Client: The target is a type II toxin-antitoxin system RelE/ParE family toxin from Roseobacteraceae.

Target sequence: MKPKRVTPAADEALAAIFDYINADNPEAAARYYSTALDTFFGLPDGFVPHRASDSLPEVIRALPVPGFGGYTLRIAILDDAVYLITALRPGLTDKMKDDRTLPGWDEV

Starting minibinder: MSELERIAKEFLKAVKKGDPDKALALAEKFKAVYKSLGEYDSEVMNHWLEIRIYVSQVKRERRKKKRQ

Here is the predicted structure of the unmutated complex.
């Protein structure tokens, strides 16, 4: 099985979203973080989600976080590993999503 | 056993003993080592989640007591 790796930018993005939700709903913040990790680390071998953006490399894919509408993860499926590149909150424009993905992609 | 796993176990012991000052100190130690190593596997990140939840709860409780 291909290993799963998390970029520093993705770790920071997950922490920022946790803090955002935790300000008003600590229980939902814990569920978000746990669900995001389970979604990423539990991705079945060989499953290829939708391409994240026409403006980014094709290997970059988007995953919804179940139970958290509009929250997504961006991953990169490479030969050596599947990387978690970043996590995104709802309400971002396509350009903002791509711009927030680039730092994590640069860490791969 | 990794250093992060050792710190997480010491953290849980402090929580069980009801020693929040020691638990908070261990949480800071965990954070520093976690960021320094950059080894973000599932088990380590779940330990960090558990620690973050505890720290948030303690800080909320202390803010409430200071306002009384």
């Amino acid at each position: 099985m291909k290993p799963k790796r998390v970029t520093p930018a993705a770790d920071e993005a997950l922490a920022a979203i946790f803090d955002y939700i935790n300000a008003d709903n600590p229980e939902a913040a814990a569920r978000y973080y746990s669900t995001a990790l389970d979604t990423f680390f539990g991705l079945p071998d060989g499953f290829v989600p939708h391409r994240a953006s026409d403006s980014l490399p094709e290997v970059i894919r988007a995953l919804p976080v179940p139970g958290f509408g509009g929250y997504t993860l961006r991953i990169a499926i490479l030969d050596d590993a599947v990387y978690l590149i970043t996590a995104l909150r709802p309400g971002l424009t396509d350009k903002m999503k791509d711009d927030r993905t680039l730092p994590g992609w640069d860490e791969v | 056993m990794s250093e992060l796993e050792r710190i997480a176990k010491e953290f849980l012991k402090a929580v069980k003993k009801g020693d929040p000052d020691k638990a908070l100190a261990l949480a800071e130690k965990f954070k520093a080592v976690y960021k320094s190593l950059g080894e973000y596997d599932s088990e380590v990140m779940n330990h960090w989640l558990e620690i973050r939840i505890y720290v948030s709860q303690v800080k909320r409780e202390r803010r409430k007591k200071k306002r009384q």

Consultant: All structures and effects of sequence changes here are computed, not measured.

Client: Does the K35M/L49A/R52M mutant still hold onto the target as well as the starting binder?

Consultant: No, it is predicted to hold on far less well. Binder K35 and R52 originally form salt bridges with target D11 and D19, while L49 rests against target F18, Y33 and S34. Removing two charges and shortening the leucine could each hurt, but the mutant has no reliable pose to inspect.

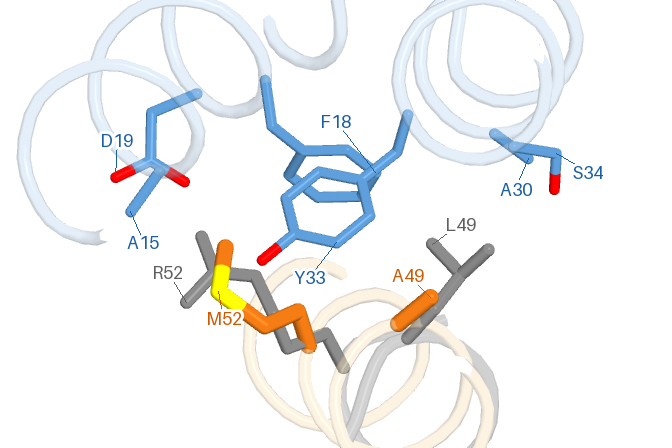
R52M and L49A near target A15, F18, D19, Y33 and S34, with old side chains gray, new ones orange and target residues blue. In every panel, a dashed line is a polar contact in that particular model; the text follows the consensus of the predictions, so the two can differ.

Client: Is Y40W/N46D/R52L an upgrade?

Consultant: No, a large predicted downgrade, again without a dependable pose. Binder Y40 lies along target V6, T7, P8 and D11, where tryptophan may be too bulky. Leucine cannot keep R52's salt bridge, and D46 puts a charge near the target's hydrophobic L37.

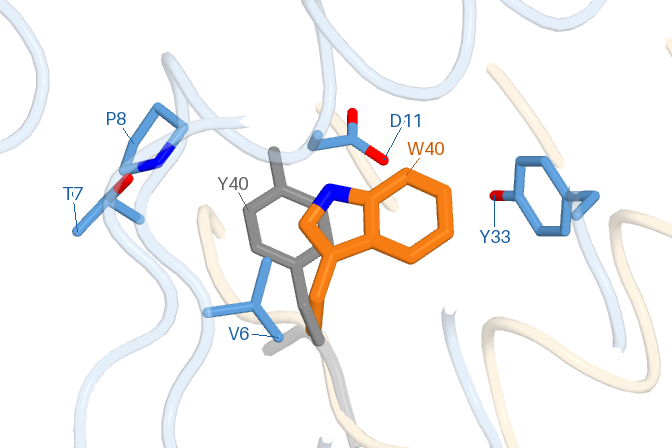
Y40W laid onto the earlier pose, beside target V6, T7, P8 and D11.

Client: Would G38L/E39T/S42E outcompete the parent sequence for the target?

Consultant: Yes, the predictions suggest it would, so it becomes the parent sequence. Binder loop positions 38 and 39 previously make no lasting contact. Now T39 nestles against target R5, V6 and Y83, L38 grazes P8, and E42 keeps serine's contact with F41. Binder W48 also gains a hydrogen bond to target D11. Threonine suits extended backbones and may help beside this strand, though no edit is isolated.

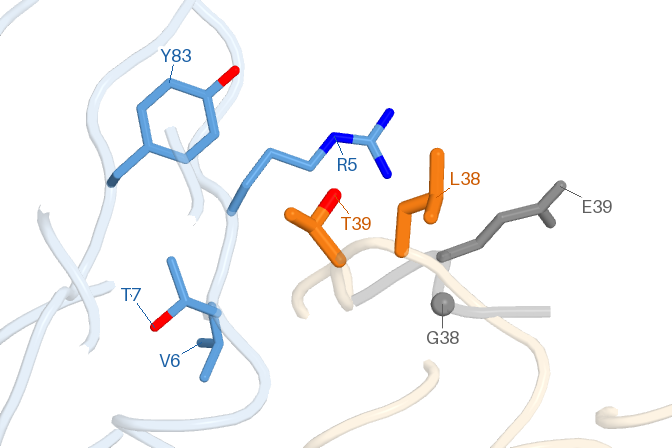
E39T and G38L near target R5, V6, T7 and Y83, with the old binder laid onto the new pose.

Client: Is binding preserved, improved or reduced following E42W?

Consultant: Reduced, according to the prediction. Glutamate and tryptophan both lie against target F41, so the larger ring finds no new partner. The contacts do not explain the drop.

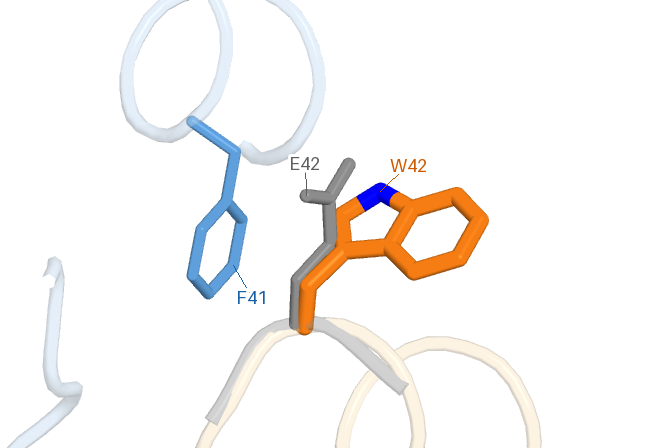
E42W beside target F41.

Client: Does Y40K/L49F/R52Y improve complementarity at the interface?

Consultant: No, predicted binding worsens greatly, and no trustworthy pose emerges. In the parent sequence, Y40 covers target V6 through P8 and hydrogen-bonds to V6, backbone to backbone. L49 meets target Y33, S34 and L37, and R52 meets A15 and Y33. Lysine may cover the strand poorly, or two new rings may crowd the target helix.

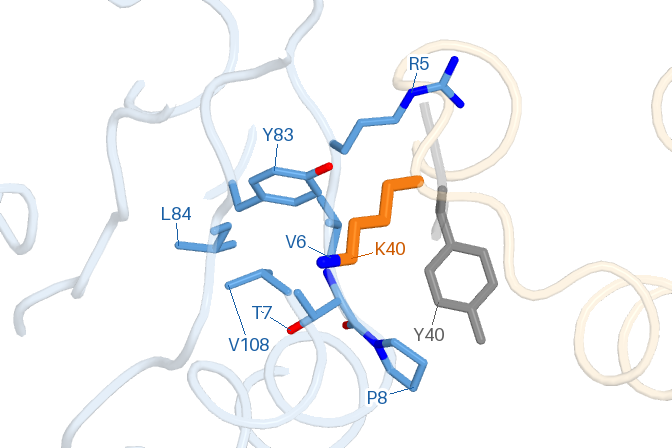
Y40K laid onto the earlier pose, near target R5, V6, T7 and P8.

Client: Would you expect S56Q to destabilise the complex?

Consultant: Yes, it is likely destabilised severely. Binder S56 sits against target F18 and hydrogen-bonds to N22, whereas glutamine only brushes F18, D19 and N22. The bond from binder W48 to target D11 also disappears. I infer that this spot needs a short side chain to let the helices approach closely.

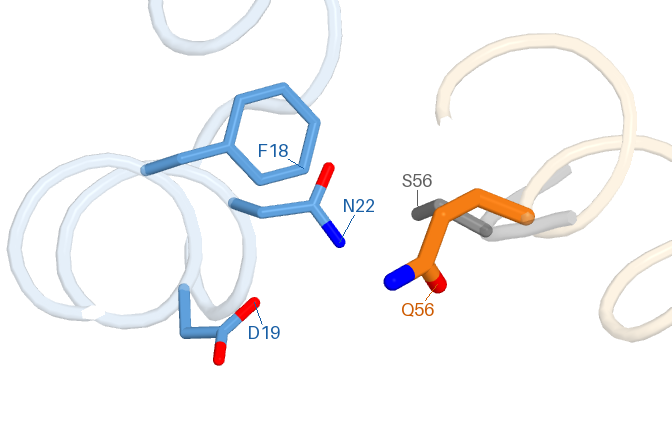
S56Q near target F18, D19 and N22.

Client: Does the L49M mutant hold on as well as before?

Consultant: Yes, and even better in the prediction, so L49M joins the parent sequence. Methionine touches the same target residues as leucine: Y33, S34 and L37. However, binder R52 gains a hydrogen bond to target Y33, and I53 now leans on that ring. A flexible, unbranched side chain may let its neighbours settle more snugly.

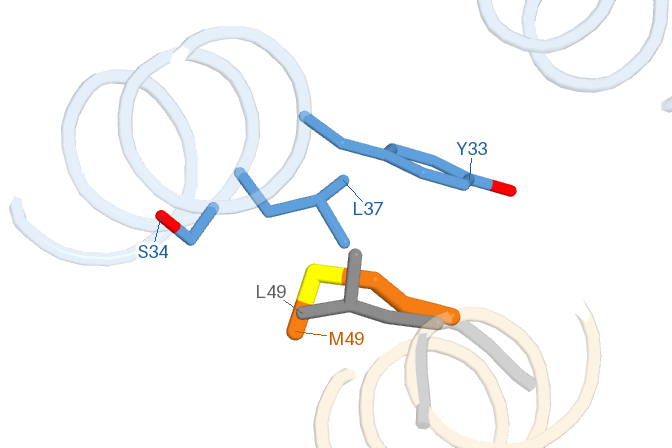
L49M against target Y33, S34 and L37.

Client: Is T39L/M45A/S56F an upgrade?

Consultant: No, it is predicted to be a major downgrade. Binder L39 keeps target R5 and Y83 and adds T7, but shrinking M45 abandons target V6 and L37, leaving only F41. F56 reaches target F18 and D19 but cannot hydrogen-bond to N22, and binder R60 loses its bond to that residue's backbone. A hollow at 45 and excess bulk at 56 are both plausible causes.

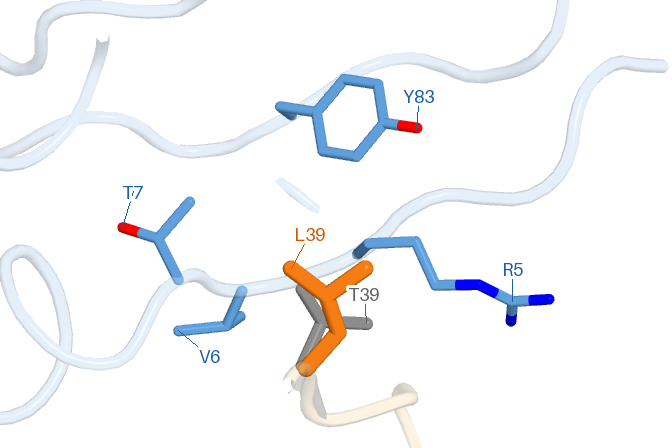
T39L beside target R5, V6, T7 and Y83.

Client: Would R52Y alone outcompete the parent sequence?

Consultant: No, it is predicted to lose by a wide margin. Binder R52 lies against target A15 and Y33 and hydrogen-bonds to the latter, while the mutant has no convincing pose. In this parent sequence, a rigid, neutral ring apparently cannot replace a flexible, positive side chain near the target's acidic residues.

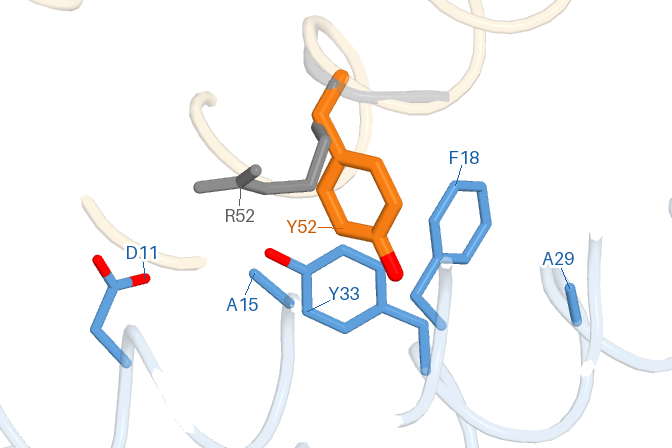
R52Y laid onto the earlier pose, near target D11, A15, F18 and Y33.

Client: What happens to binding with T39S/Y40M/W48H?

Consultant: It is predicted to be preserved, and the parent sequence stays. Binder S39 gives up target Y83 but hydrogen-bonds to R5. M40 loses target T7 and P8 yet keeps the backbone bond to V6, and H48 retains tryptophan's bond to D11. Binder R52 trades its bond to target Y33 for a salt bridge with D19. Gains and losses seem to balance.

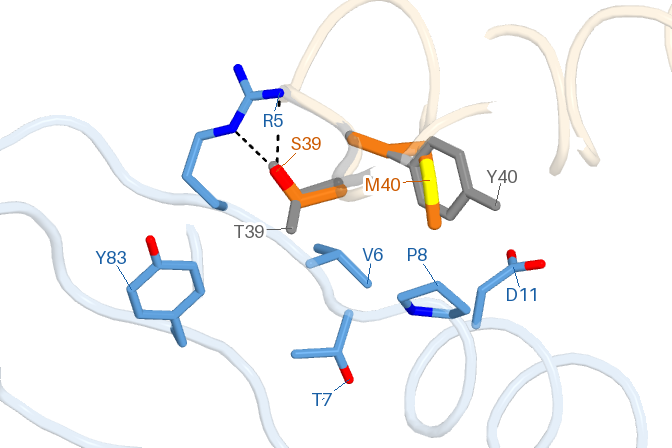
Y40M and T39S along target R5, V6, T7, P8 and Y83.

Client: Does V44T/N46Y/W48L improve complementarity?

Consultant: Yes, predicted binding improves, and all three edits carry forward. Binder N46 scarcely reaches target L37, whereas Y46 lies on L37 and F41 and hydrogen-bonds to D38, including its backbone. Tyrosine suits this hydrophobic patch with a polar edge. L48 gives up the bond to target D11, position 44 stays out of contact, and binder T39 gains hydrogen bonds to target R5. Y46 is a tempting explanation, but it is not tested alone.

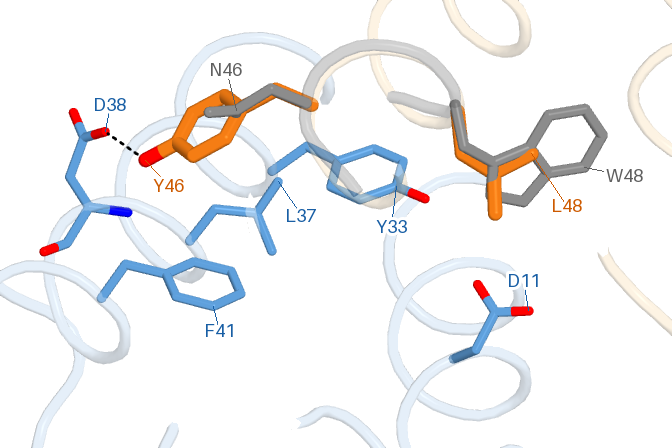
N46Y and W48L near target D11, L37, D38 and F41.

Client: Would you expect Y34R/M45Q/Y46S to destabilise the complex?

Consultant: No, its stability likely stays about the same, so the parent sequence remains. S46 loses all of tyrosine's contacts, but binder R34 replaces a hydrogen bond to target D11 with a salt bridge. Q45 also bonds to D11 while keeping methionine's contacts with target V6, L37 and F41. Either those polar gains compensate, or Y46 matters less than its contacts suggest.

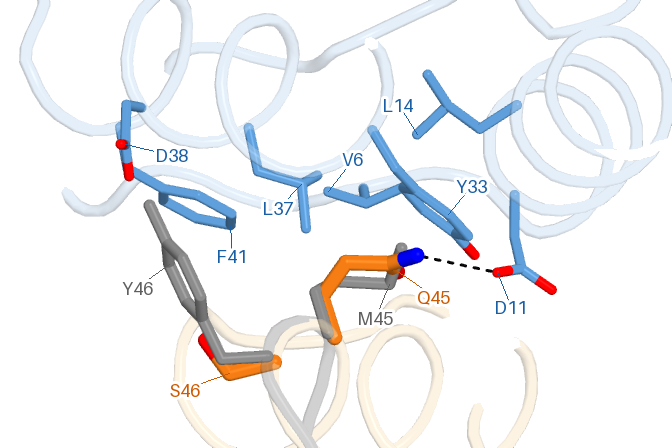
M45Q and Y46S near target V6, D11, L37, D38 and F41.

Client: Does the T39D/Y40W/M45Y mutant hold on as well as the parent sequence?

Consultant: No, its predicted grip is much weaker. Binder D39 forms a salt bridge with target R5 but loses V6 and Y83. W40 loses every steady contact, including the backbone bond to target V6. Y45 bonds to that backbone instead, while giving up target D11 and L37. The larger rings may push the binder loop off the strand.

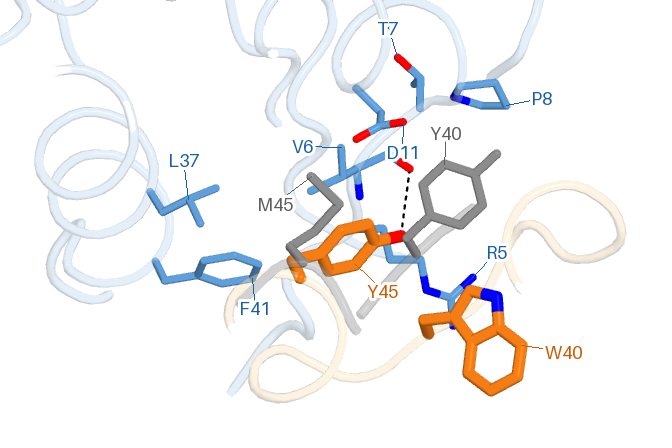
M45Y and Y40W near target V6, T7, P8, D11, L37 and F41.

Client: Is L38V/L48N/M49F an upgrade?

Consultant: No, a predicted downgrade. Binder V38 skims target P8 as leucine does, N48 gains a hydrogen bond to target Y33, and F49 adds A30 to methionine's contacts. Yet binder T39 loses its hydrogen bonds to target R5, and M45 loses D11. The stiffer ring may shift the binder at the loop's expense, although the other edits could contribute.

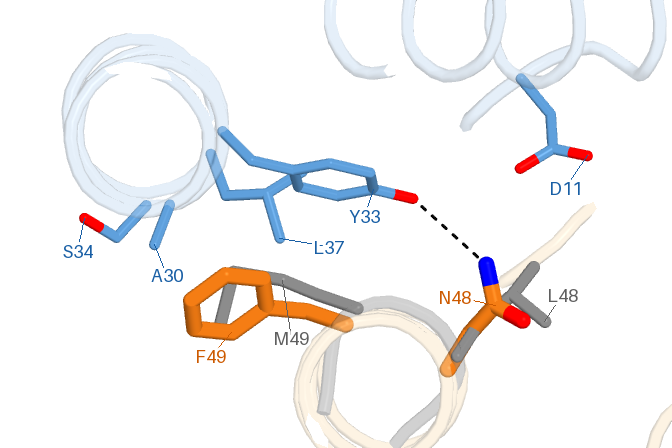
M49F and L48N near target D11, A30, Y33, S34 and L37.

Client: Would L12R/K31E/R52Y outcompete the parent sequence?

Consultant: Plausibly not; they look evenly matched in the prediction, and the parent sequence stays. Binder positions 12 and 31 have no steady target contact before or after. R52's salt bridge to target D11 and hydrogen bond to Y33 go, but Y52 lies against A15, F18, D19 and Y33 and bonds to D19. R52Y fares badly in the earlier parent sequence, so its effect appears to depend on the rest of the binder; the contacts do not reveal how.

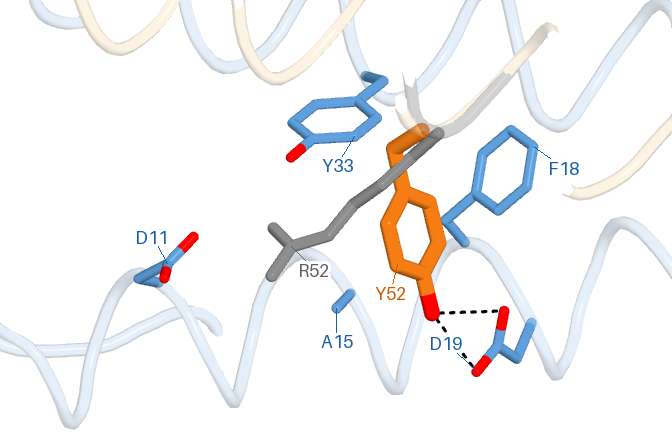
R52Y among target D11, A15, F18, D19 and Y33.

Client: Is binding preserved, improved or reduced following E42W/I53H/S56Q?

Consultant: Sharply reduced, in the prediction. Binder W42 keeps target F41 and Q56 keeps F18, but polar H53 only grazes F18 and A30, where isoleucine packs. Binder R60 also loses its bond to the backbone of target N22. E42W and S56Q are each unfavorable alone, so histidine's share is uncertain.

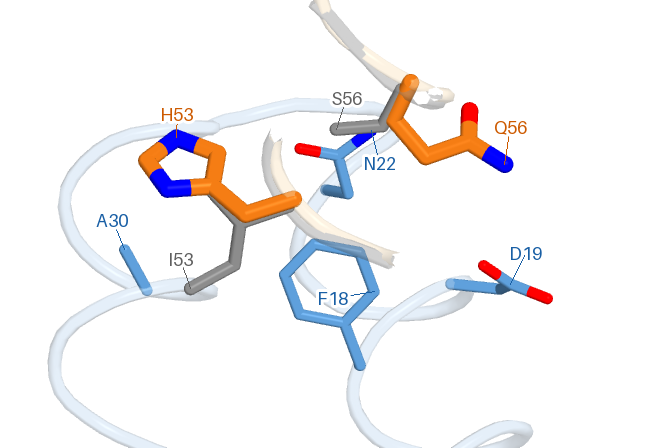
S56Q and I53H near target F18, D19, N22 and A30.

Client: Which design is best overall?

Consultant: The one carrying G38L/E39T/S42E/V44T/N46Y/W48L/L49M, which is predicted to bind far better than the start, with a confidently modelled interface.

Final sequence: MSELERIAKEFLKAVKKGDPDKALALAEKFKAVYKSLLTYDEETMYHLMEIRIYVSQVKRERRKKKRQ

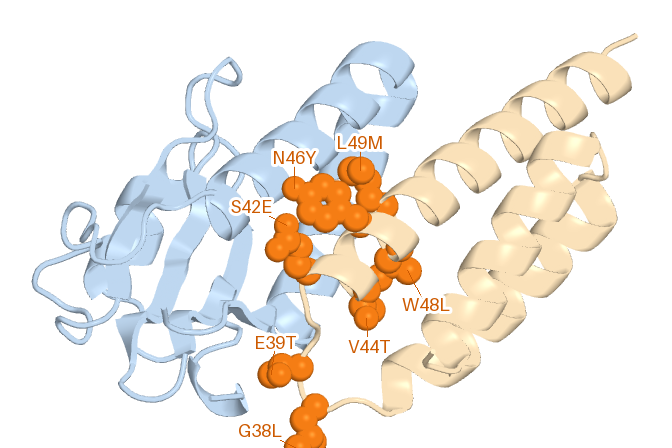
The whole final complex, with the target pale blue, the binder pale orange and side chains that differ from the start as orange spheres.

Client: What does this target want from a binder?

Consultant: The predictions favor a loop lying along the target's R5–V6 strand and a helix fitted closely against its helices. In the loop, they favor a small hydroxyl-bearing residue at binder 39 and tyrosine at 40, with methionine tolerated in one combination. Binder 34 supplies a polar partner for target D11.

Along the binder helix, they favor a medium-length, flexible side chain at 45 to span target V6, L37 and F41, and methionine at 49 against Y33, S34 and L37. Tyrosine at 46 fits beside target D38 but appears replaceable. Arginine is the safer choice at 52, followed by hydrophobic I53 and small S56 against target F18, and R60 reaching the N22 backbone.

They argue against tryptophan at binder 42 and larger side chains at 56. Tryptophan at 40, alanine or tyrosine at 45, and alanine or phenylalanine at 49 also look risky, though that evidence comes only from combined edits.